Mutations in a minibinder against a bacterial YaeQ family protein

The binder covers a surface of the bacterial YaeQ family protein that is built mostly from beta strands. A tyrosine, a phenylalanine and a loop leucine lie there among polar and acidic side chains and a few glycines. The 70-residue minibinder rests two helices on this surface.

Target sequence: MALKAIIHKAALNVSDLDNNLYGDHTLTVARHPSETEERMMVRLLAFALNAPPDNDQGTLEFGKDMWEPDEPALCQRDLTGLTVHEIELGQPEEKRLVRACGRSRRVTVFTYGSTAEAWWASVAEKLSRVRNLRVWMLPPAQVAELGPLADKSMDLQVTVQDGAWFVGQGGKTVEINPVPLFGA

Starting binder sequence: VDPNATPDEREAARRILERLRGRLIERLRQAVRERDRRKAERIASAILVQFPDSEEGRRAVAEAYRELAR

Computed backbone of the complex, before any changes:
Amino acid sequence: MALKAIIHKAALNVSDLDNNLYGDHTLTVARHPSETEERMMVRLLAFALNAPPDNDQGTLEFGKDMWEPDEPALCQRDLTGLTVHEIELGQPEEKRLVRACGRSRRVTVFTYGSTAEAWWASVAEKLSRVRNLRVWMLPPAQVAELGPLADKSMDLQVTVQDGAWFVGQGGKTVEINPVPLFGA
Amino acid sequence: VDPNATPDEREAARRILERLRGRLIERLRQAVRERDRRKAERIASAILVQFPDSEEGRRAVAEAYRELAR
């Protein structure tokens, strides 16, 4: 028997003060049994902050991710099937990133964990000429605070101010300060 | 906030959150001036969720809804 997904519900209310973007989303999220609650929370934030304001170039959707090799965590495809935006999480191998950048108009990586900077250093030379890649590091101590927010049913406020992310639920607020590692 | 944070780290976190609250209230008032009800409702939700114990936040939200009702 194949592994079963763990099902979560998430209501996201997004207020991006930097870009003047506001939206709300009601999501059913399938978590792979090997996916930590921390990673699921990062995946939700990546969705909240990258969902396009309109669907002219397709919707941002959760990909097959950990269920299929070489499948992204999030993917936005336009009406012609072109991948407009692909989002990777964690510390993907160089060849995976090269393939993602070759097939997508834009690629964003949100990396975290205590080895994130070492990981980027190990792949950066081979990606140095890539023009469609952005890499952000989420500080590990801050990301560790996201796991406890995970629940079967979540009601999350996501606010962006001066580049910082504020994730609120039940009177608790977690601050994330992304650090740019590559790209603009 | 890290429960093991030092007093200085707690104070810095408090100041950041106070700034966020102020900016949210400013943006709420701007949305009301624009008569953009949906944007105002989303910002009001942000204030109430992230600052549930703030009297200033509650007052700003109540005033925003009163003004939008006119």
């Amino acid at each position: 028997m194949a592994l079963k997904a763990i099902i979560h519900k998430a209501a996201l209310n997004v207020s991006d003060l930097d870009n003047n973007l506001y939206g709300d989303h009601t999501l059913t999220v399938a978590r792979h049994p090997s996916e930590t609650e921390e990673r699921m929370m990062v995946r939700l934030l990546a969705f909240a902050l990258n969902a396009p304001p309109d669907n002219d170039q397709g919707t941002l959707e959760f990909g097959k991710d950990m269920w299929e090799p070489d499948e992204p965590a999030l993917c936005q495809r336009d009406l012609t099937g072109l991948t407009v935006h692909e989002i990777e999480l964690g510390q993907p191998e160089e060849k995976r990133l090269v393939r993602a950048c070759g097939r997508s108009r834009r690629v964003t990586v949100f990396t975290y964990g205590s080895t994130a900077e070492a990981w980027w250093a190990s792949v950066a030379e081979k990606l140095s000429r890539v023009r469609n890649l952005r890499v952000w590091m989420l500080p590990p101590a801050q990301v560790a605070e996201l796991g406890p927010l995970a629940d079967k049913s979540m009601d999350l406020q996501v606010t962006v101010q001066d580049g910082a992310w504020f994730v609120g639920q039940g009177g608790k607020t977690v601050e994330i300060n992304p650090v740019p590692l590559f790209g603009a | 906030v890290d429960p093991n944070a030092t007093p200085d780290e707690r104070e810095a976190a408090r100041r950041i959150l106070e700034r966020l609250r102020g900016r949210l209230i400013e943006r709420l008032r701007q949305a009301v001036r624009e008569r953009d009800r949906r944007k105002a409702e989303r910002i009001a939700s942000a204030i109430l969720v992230q600052f549930p114990d703030s009297e200033e936040g509650r007052r700003a939200v109540a005033e925003a809804y009163r003004e939008l009702a006119r």

All structures are computed, and every verdict on binding comes from a predicted score for the interface, with nothing measured. Each design is made from, and compared with, the parent sequence, meaning the best one so far. Mutations are always in the binder.

The first design, R38->G, removes an arginine in helix 2 that forms a salt bridge with target D24. Predicted binding is about the same, and the parent sequence stays. Glycine makes no lasting contact, which suggests that this salt bridge contributes little.

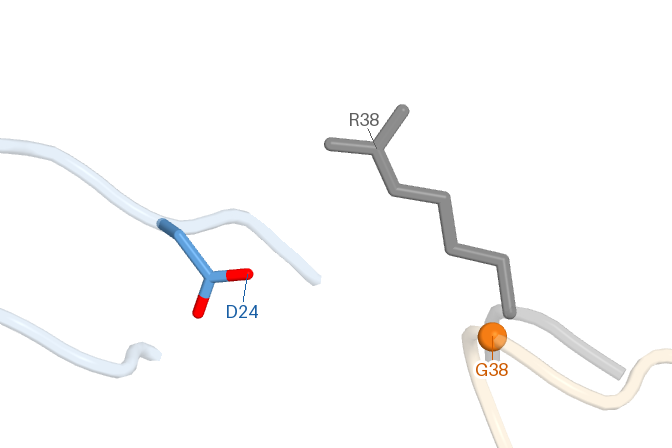
R38->G beside target D24, with the old side chain in gray, the new one in orange and target residues in blue. Each close-up shows one of several predicted models, with close polar atoms joined by dashes; the discussion ignores those that don't recur across predictions.

L20->A shortens a leucine in helix 1 that rests against target Q161 and F166. The design is predicted to bind worse. It cannot be placed reliably on the target, plausibly because alanine is too short to cover the F166 ring.

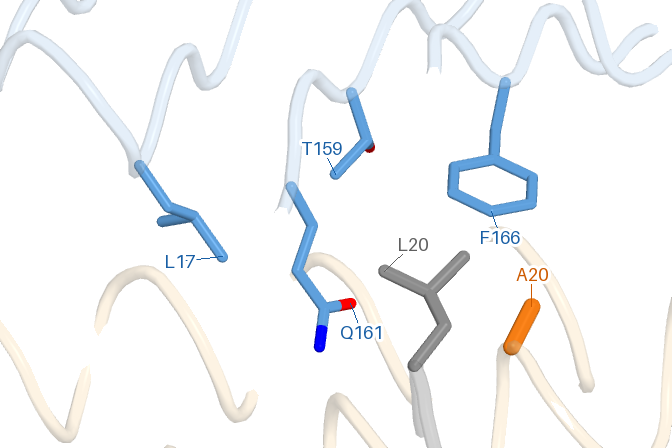
L20->A with target L17, T159, Q161 and F166.

At the binder's N-terminus, V1->L replaces a valine that only grazes target T173. The score is essentially level, and the mutation is not kept. Leucine finds no steady partner, and the salt bridge from binder R23 to target D162 disappears, so neither contact seems important.

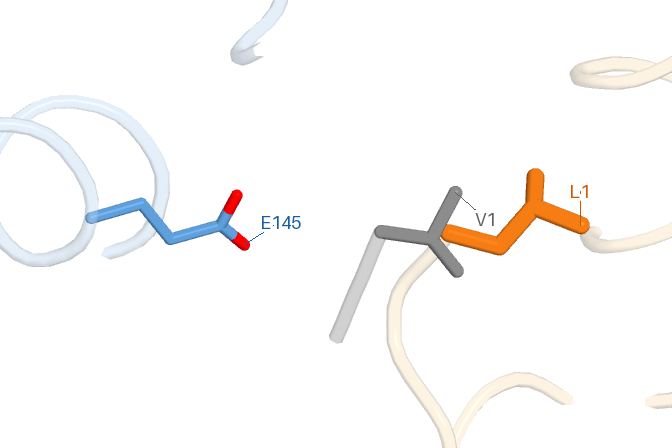
V1->L with target E145.

A46->L and Q50->A come together in helix 2, where both original residues touch target Q157 and the glutamine also hydrogen bonds to target T159. The result is a predicted loss. No dependable pose emerges, and crowding at 46 cannot be separated from the missing hydrogen bond at 50.

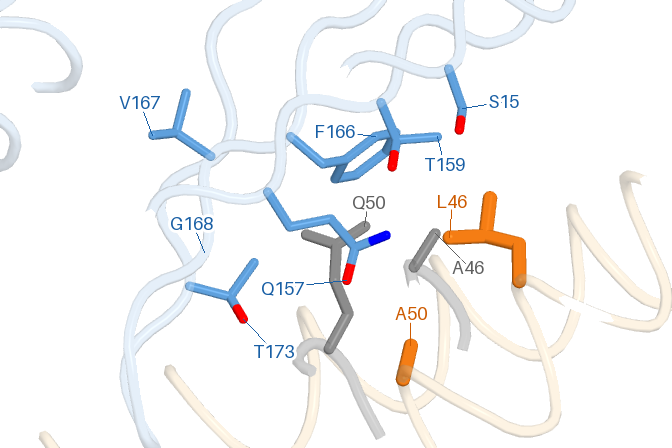
A46->L and Q50->A among target residues including Q157, T159 and F166.

P52->Y changes a loop proline that lies against target G171. This design is inferior by the score. Its placement is uncertain; the loop may need proline's rigidity, or may lack room for a tyrosine.

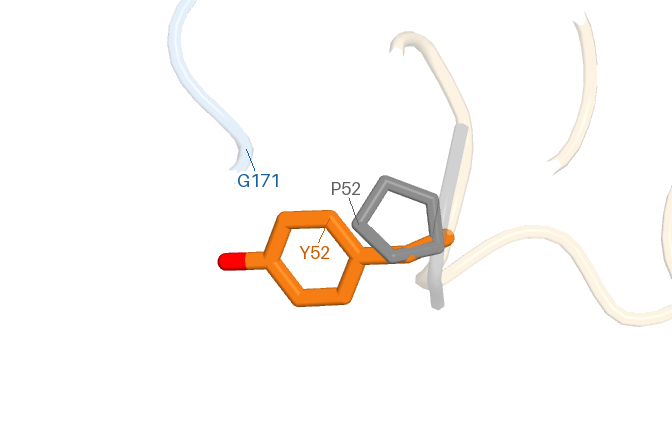
P52->Y beside target G171.

In helix 2, K39->F replaces a lysine that leans on target Y22. The variant is predicted to bind worse. Two aromatic rings can stack, but no trustworthy complex supports that here, and a flexible side chain with a polar tip may suit the site better.

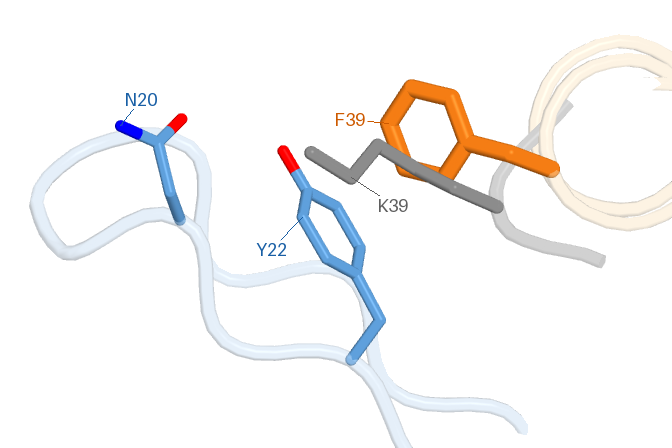
K39->F with target N20 and Y22.

V49->Y enlarges a helix 2 valine seated on target Q157 and G168. A predicted loss follows. The binding mode is unresolved, perhaps because a glycine lets the helix come close to the strand, leaving too little space for a ring.

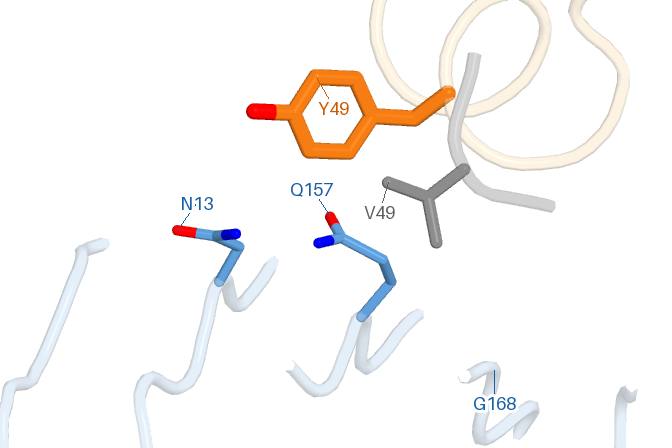
V49->Y with target N13, Q157 and G168.

L20->Q puts an amide in place of the leucine that contacts target Q161 and F166. By the score it is inferior to the parent sequence, and it has no well-defined pose. Taken with the alanine result, this suggests that position 20 needs both bulk and nonpolar character.

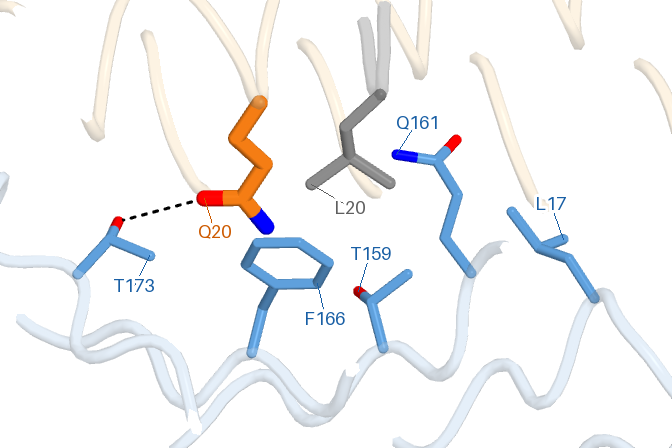
L20->Q among target residues including Q161 and F166.

The next design pairs I16->H in helix 1, where isoleucine touches target F166 and E175, with A46->F, where alanine touches target Q157. It is predicted to bind worse. The modelled complex is too uncertain to read, and either mutation could be responsible.

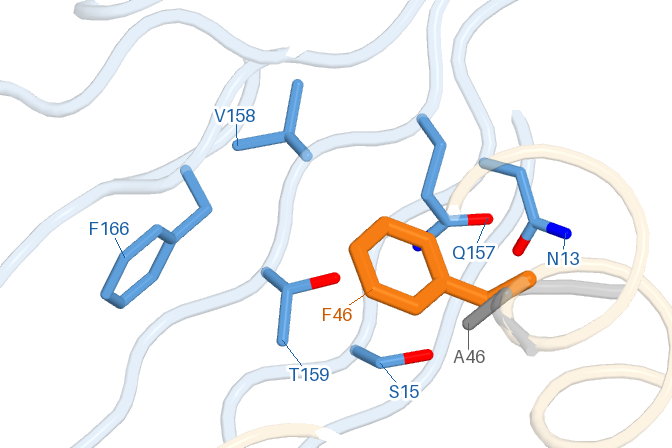
A46->F laid onto the parent's pose, near target N13, S15, Q157 and T159.

I16->M alters the same contact with target F166 and E175, while Q50->K replaces the glutamine that meets target Q157 and T159. Together they give a predicted loss. With no reliable pose, contacts do not explain the result.

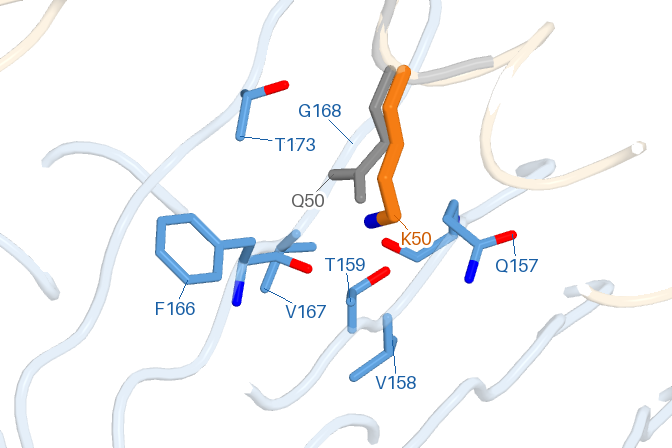
Q50->K laid onto the parent's pose, near target Q157, T159 and F166.

I16->S, made alone, trades the isoleucine on target F166 and E175 for a small polar residue. The design is predicted to bind far better and becomes the parent sequence. Serine hydrogen bonds to target E175, and a hydroxyl is probably a better neighbor for that carboxylate than a branched hydrocarbon. Elsewhere, binder V1 and D2 gain backbone hydrogen bonds to target E145, and binder R23 meets target L17 while losing its salt bridge to target D162.

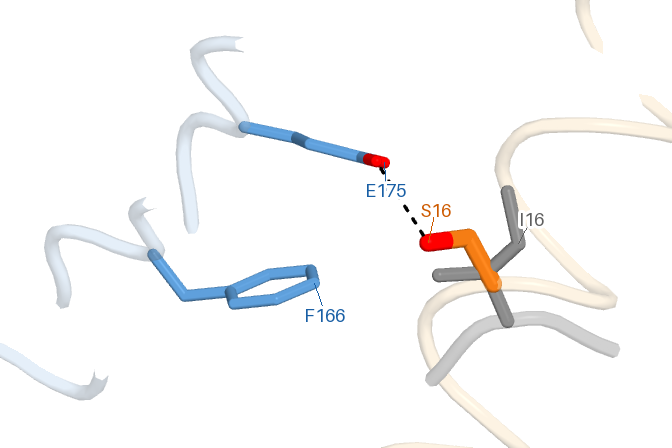
I16->S with target F166 and E175.

R42->F replaces a helix 2 arginine that lies on target Y22 and forms a salt bridge with target D24. The predicted gain is large, and F42 joins S16 in the parent sequence. Phenylalanine spreads over target N13, Y22, G23 and D24, with a backbone hydrogen bond to target S15. Because G23 has no side chain, it likely leaves a flat patch where a ring is worth more than the charge pair.

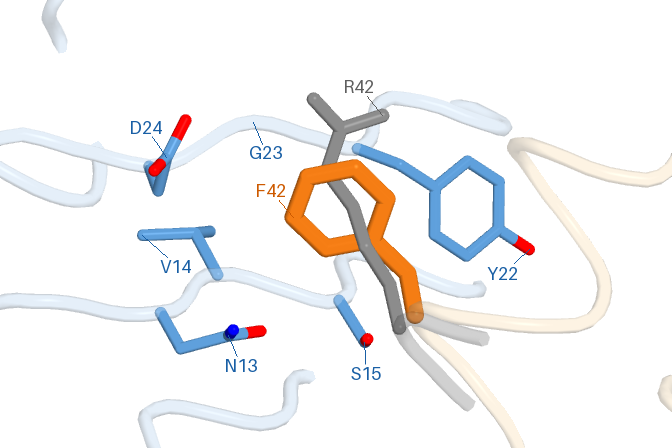
R42->F with target N13, S15, Y22, G23 and D24.

A46->Y puts a large ring in place of the alanine facing target Q157. This design is far inferior by the score. No convincing pose is found, and since the mutation stands alone, it points to a tight space at 46, consistent with the paired designs carrying leucine or phenylalanine there.

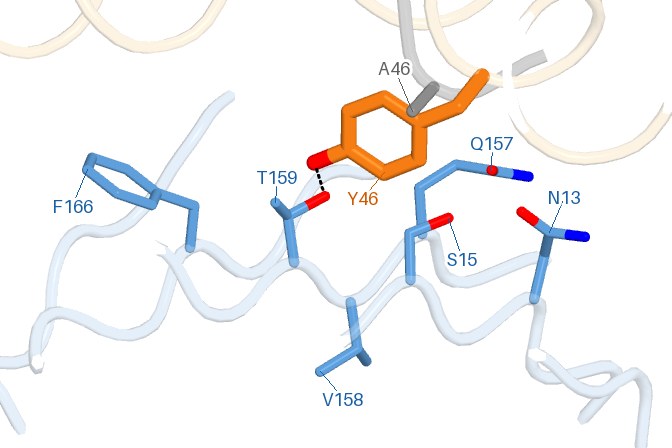
A46->Y among target residues including S15, Q157 and T159.

In helix 1, R27->H replaces an arginine that touches target L17 and hydrogen bonds to its backbone. The prediction hardly moves, so the parent sequence is unchanged. Histidine keeps the packing without the hydrogen bond, which therefore looks dispensable.

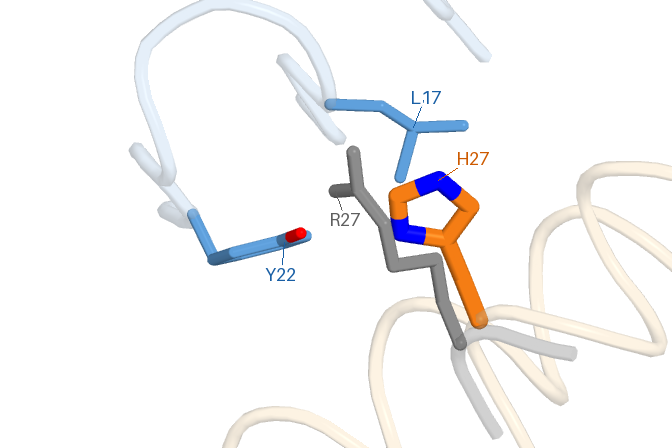
R27->H with target L17 and Y22.

R27->H, at the target L17 contact, is now combined with Q50->H, where glutamine touches target Q157 and hydrogen bonds to target T159 and the F166 backbone. The pair is superior by the score, and both mutations are carried forward. Binder H27 again rests on target L17, while H50 fits against target Q157, T159 and F166 and hydrogen bonds to T159 and T173. Binder V49 gains contact with target G168, and binder V1 loses its bond to target E145. As R27->H alone is neutral, the gain probably comes from H50, whose ring offers both a packing surface and polar nitrogens.

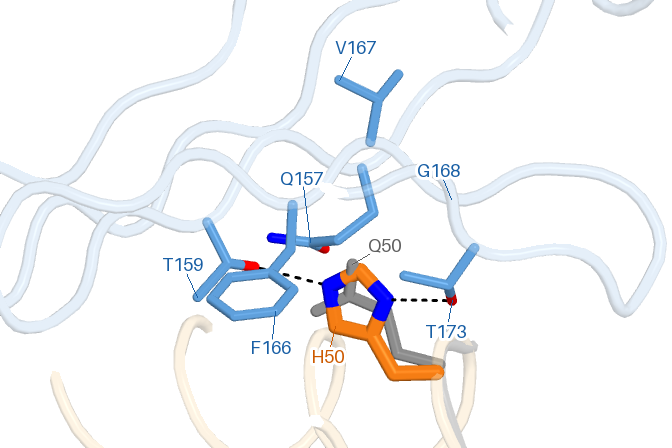
Q50->H with target Q157, T159, F166 and T173.

K39->L and F42->L replace a lysine that touches target Y22 and now hydrogen bonds to target N20, and the ring covering target N13, Y22, G23 and D24. The design is predicted to bind worse and is not kept. L39 stays on target Y22 without the hydrogen bond, and L42 only brushes target S15, Y22 and G23. Binder R38 loses a bond to the target Y22 backbone that arrived with F42, although binder P52 gains contact with target G171. Thinner packing at 42 is a likely cause, but neither mutation is isolated.

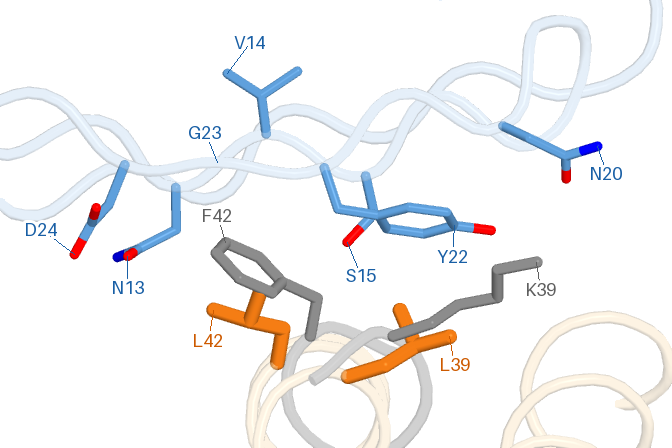
K39->L and F42->L with target N13, N20, Y22, G23 and D24.

The best design overall carries I16->S, R27->H, R42->F and Q50->H. It is predicted to bind far better than the start, with a confidently modelled interface.

Final binder sequence: VDPNATPDEREAARRSLERLRGRLIEHLRQAVRERDRRKAEFIASAILVHFPDSEEGRRAVAEAYRELAR

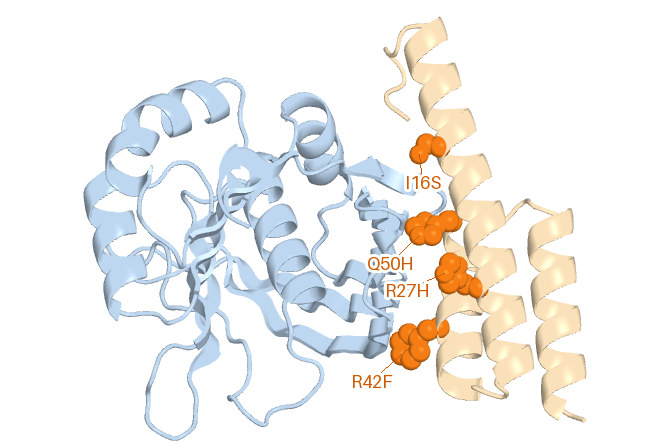
The final complex, with the target in pale blue, the binder in pale orange and side chains that differ from the start as orange spheres.

Along binder helix 1, the predictions favor a small hydrogen-bonding residue at 16 for target E175 and a leucine-like residue at 20 for target Q161 and F166. Binder L17 also covers target F166, while binder L24 and either arginine or histidine at 27 cover target L17. Along helix 2, they favor an aromatic ring at 42 over target Y22 and G23, histidine at 50 between target T159 and T173, and lysine at 39 beside target N20 and Y22.

The salt bridges to target D24 and D162 appear expendable. What the predictions argue against is shrinking position 20 or making it polar, placing aromatic rings at 39, 49 or 52, and especially adding bulk at 46, where alanine seems to let the helix sit close to the target's strands.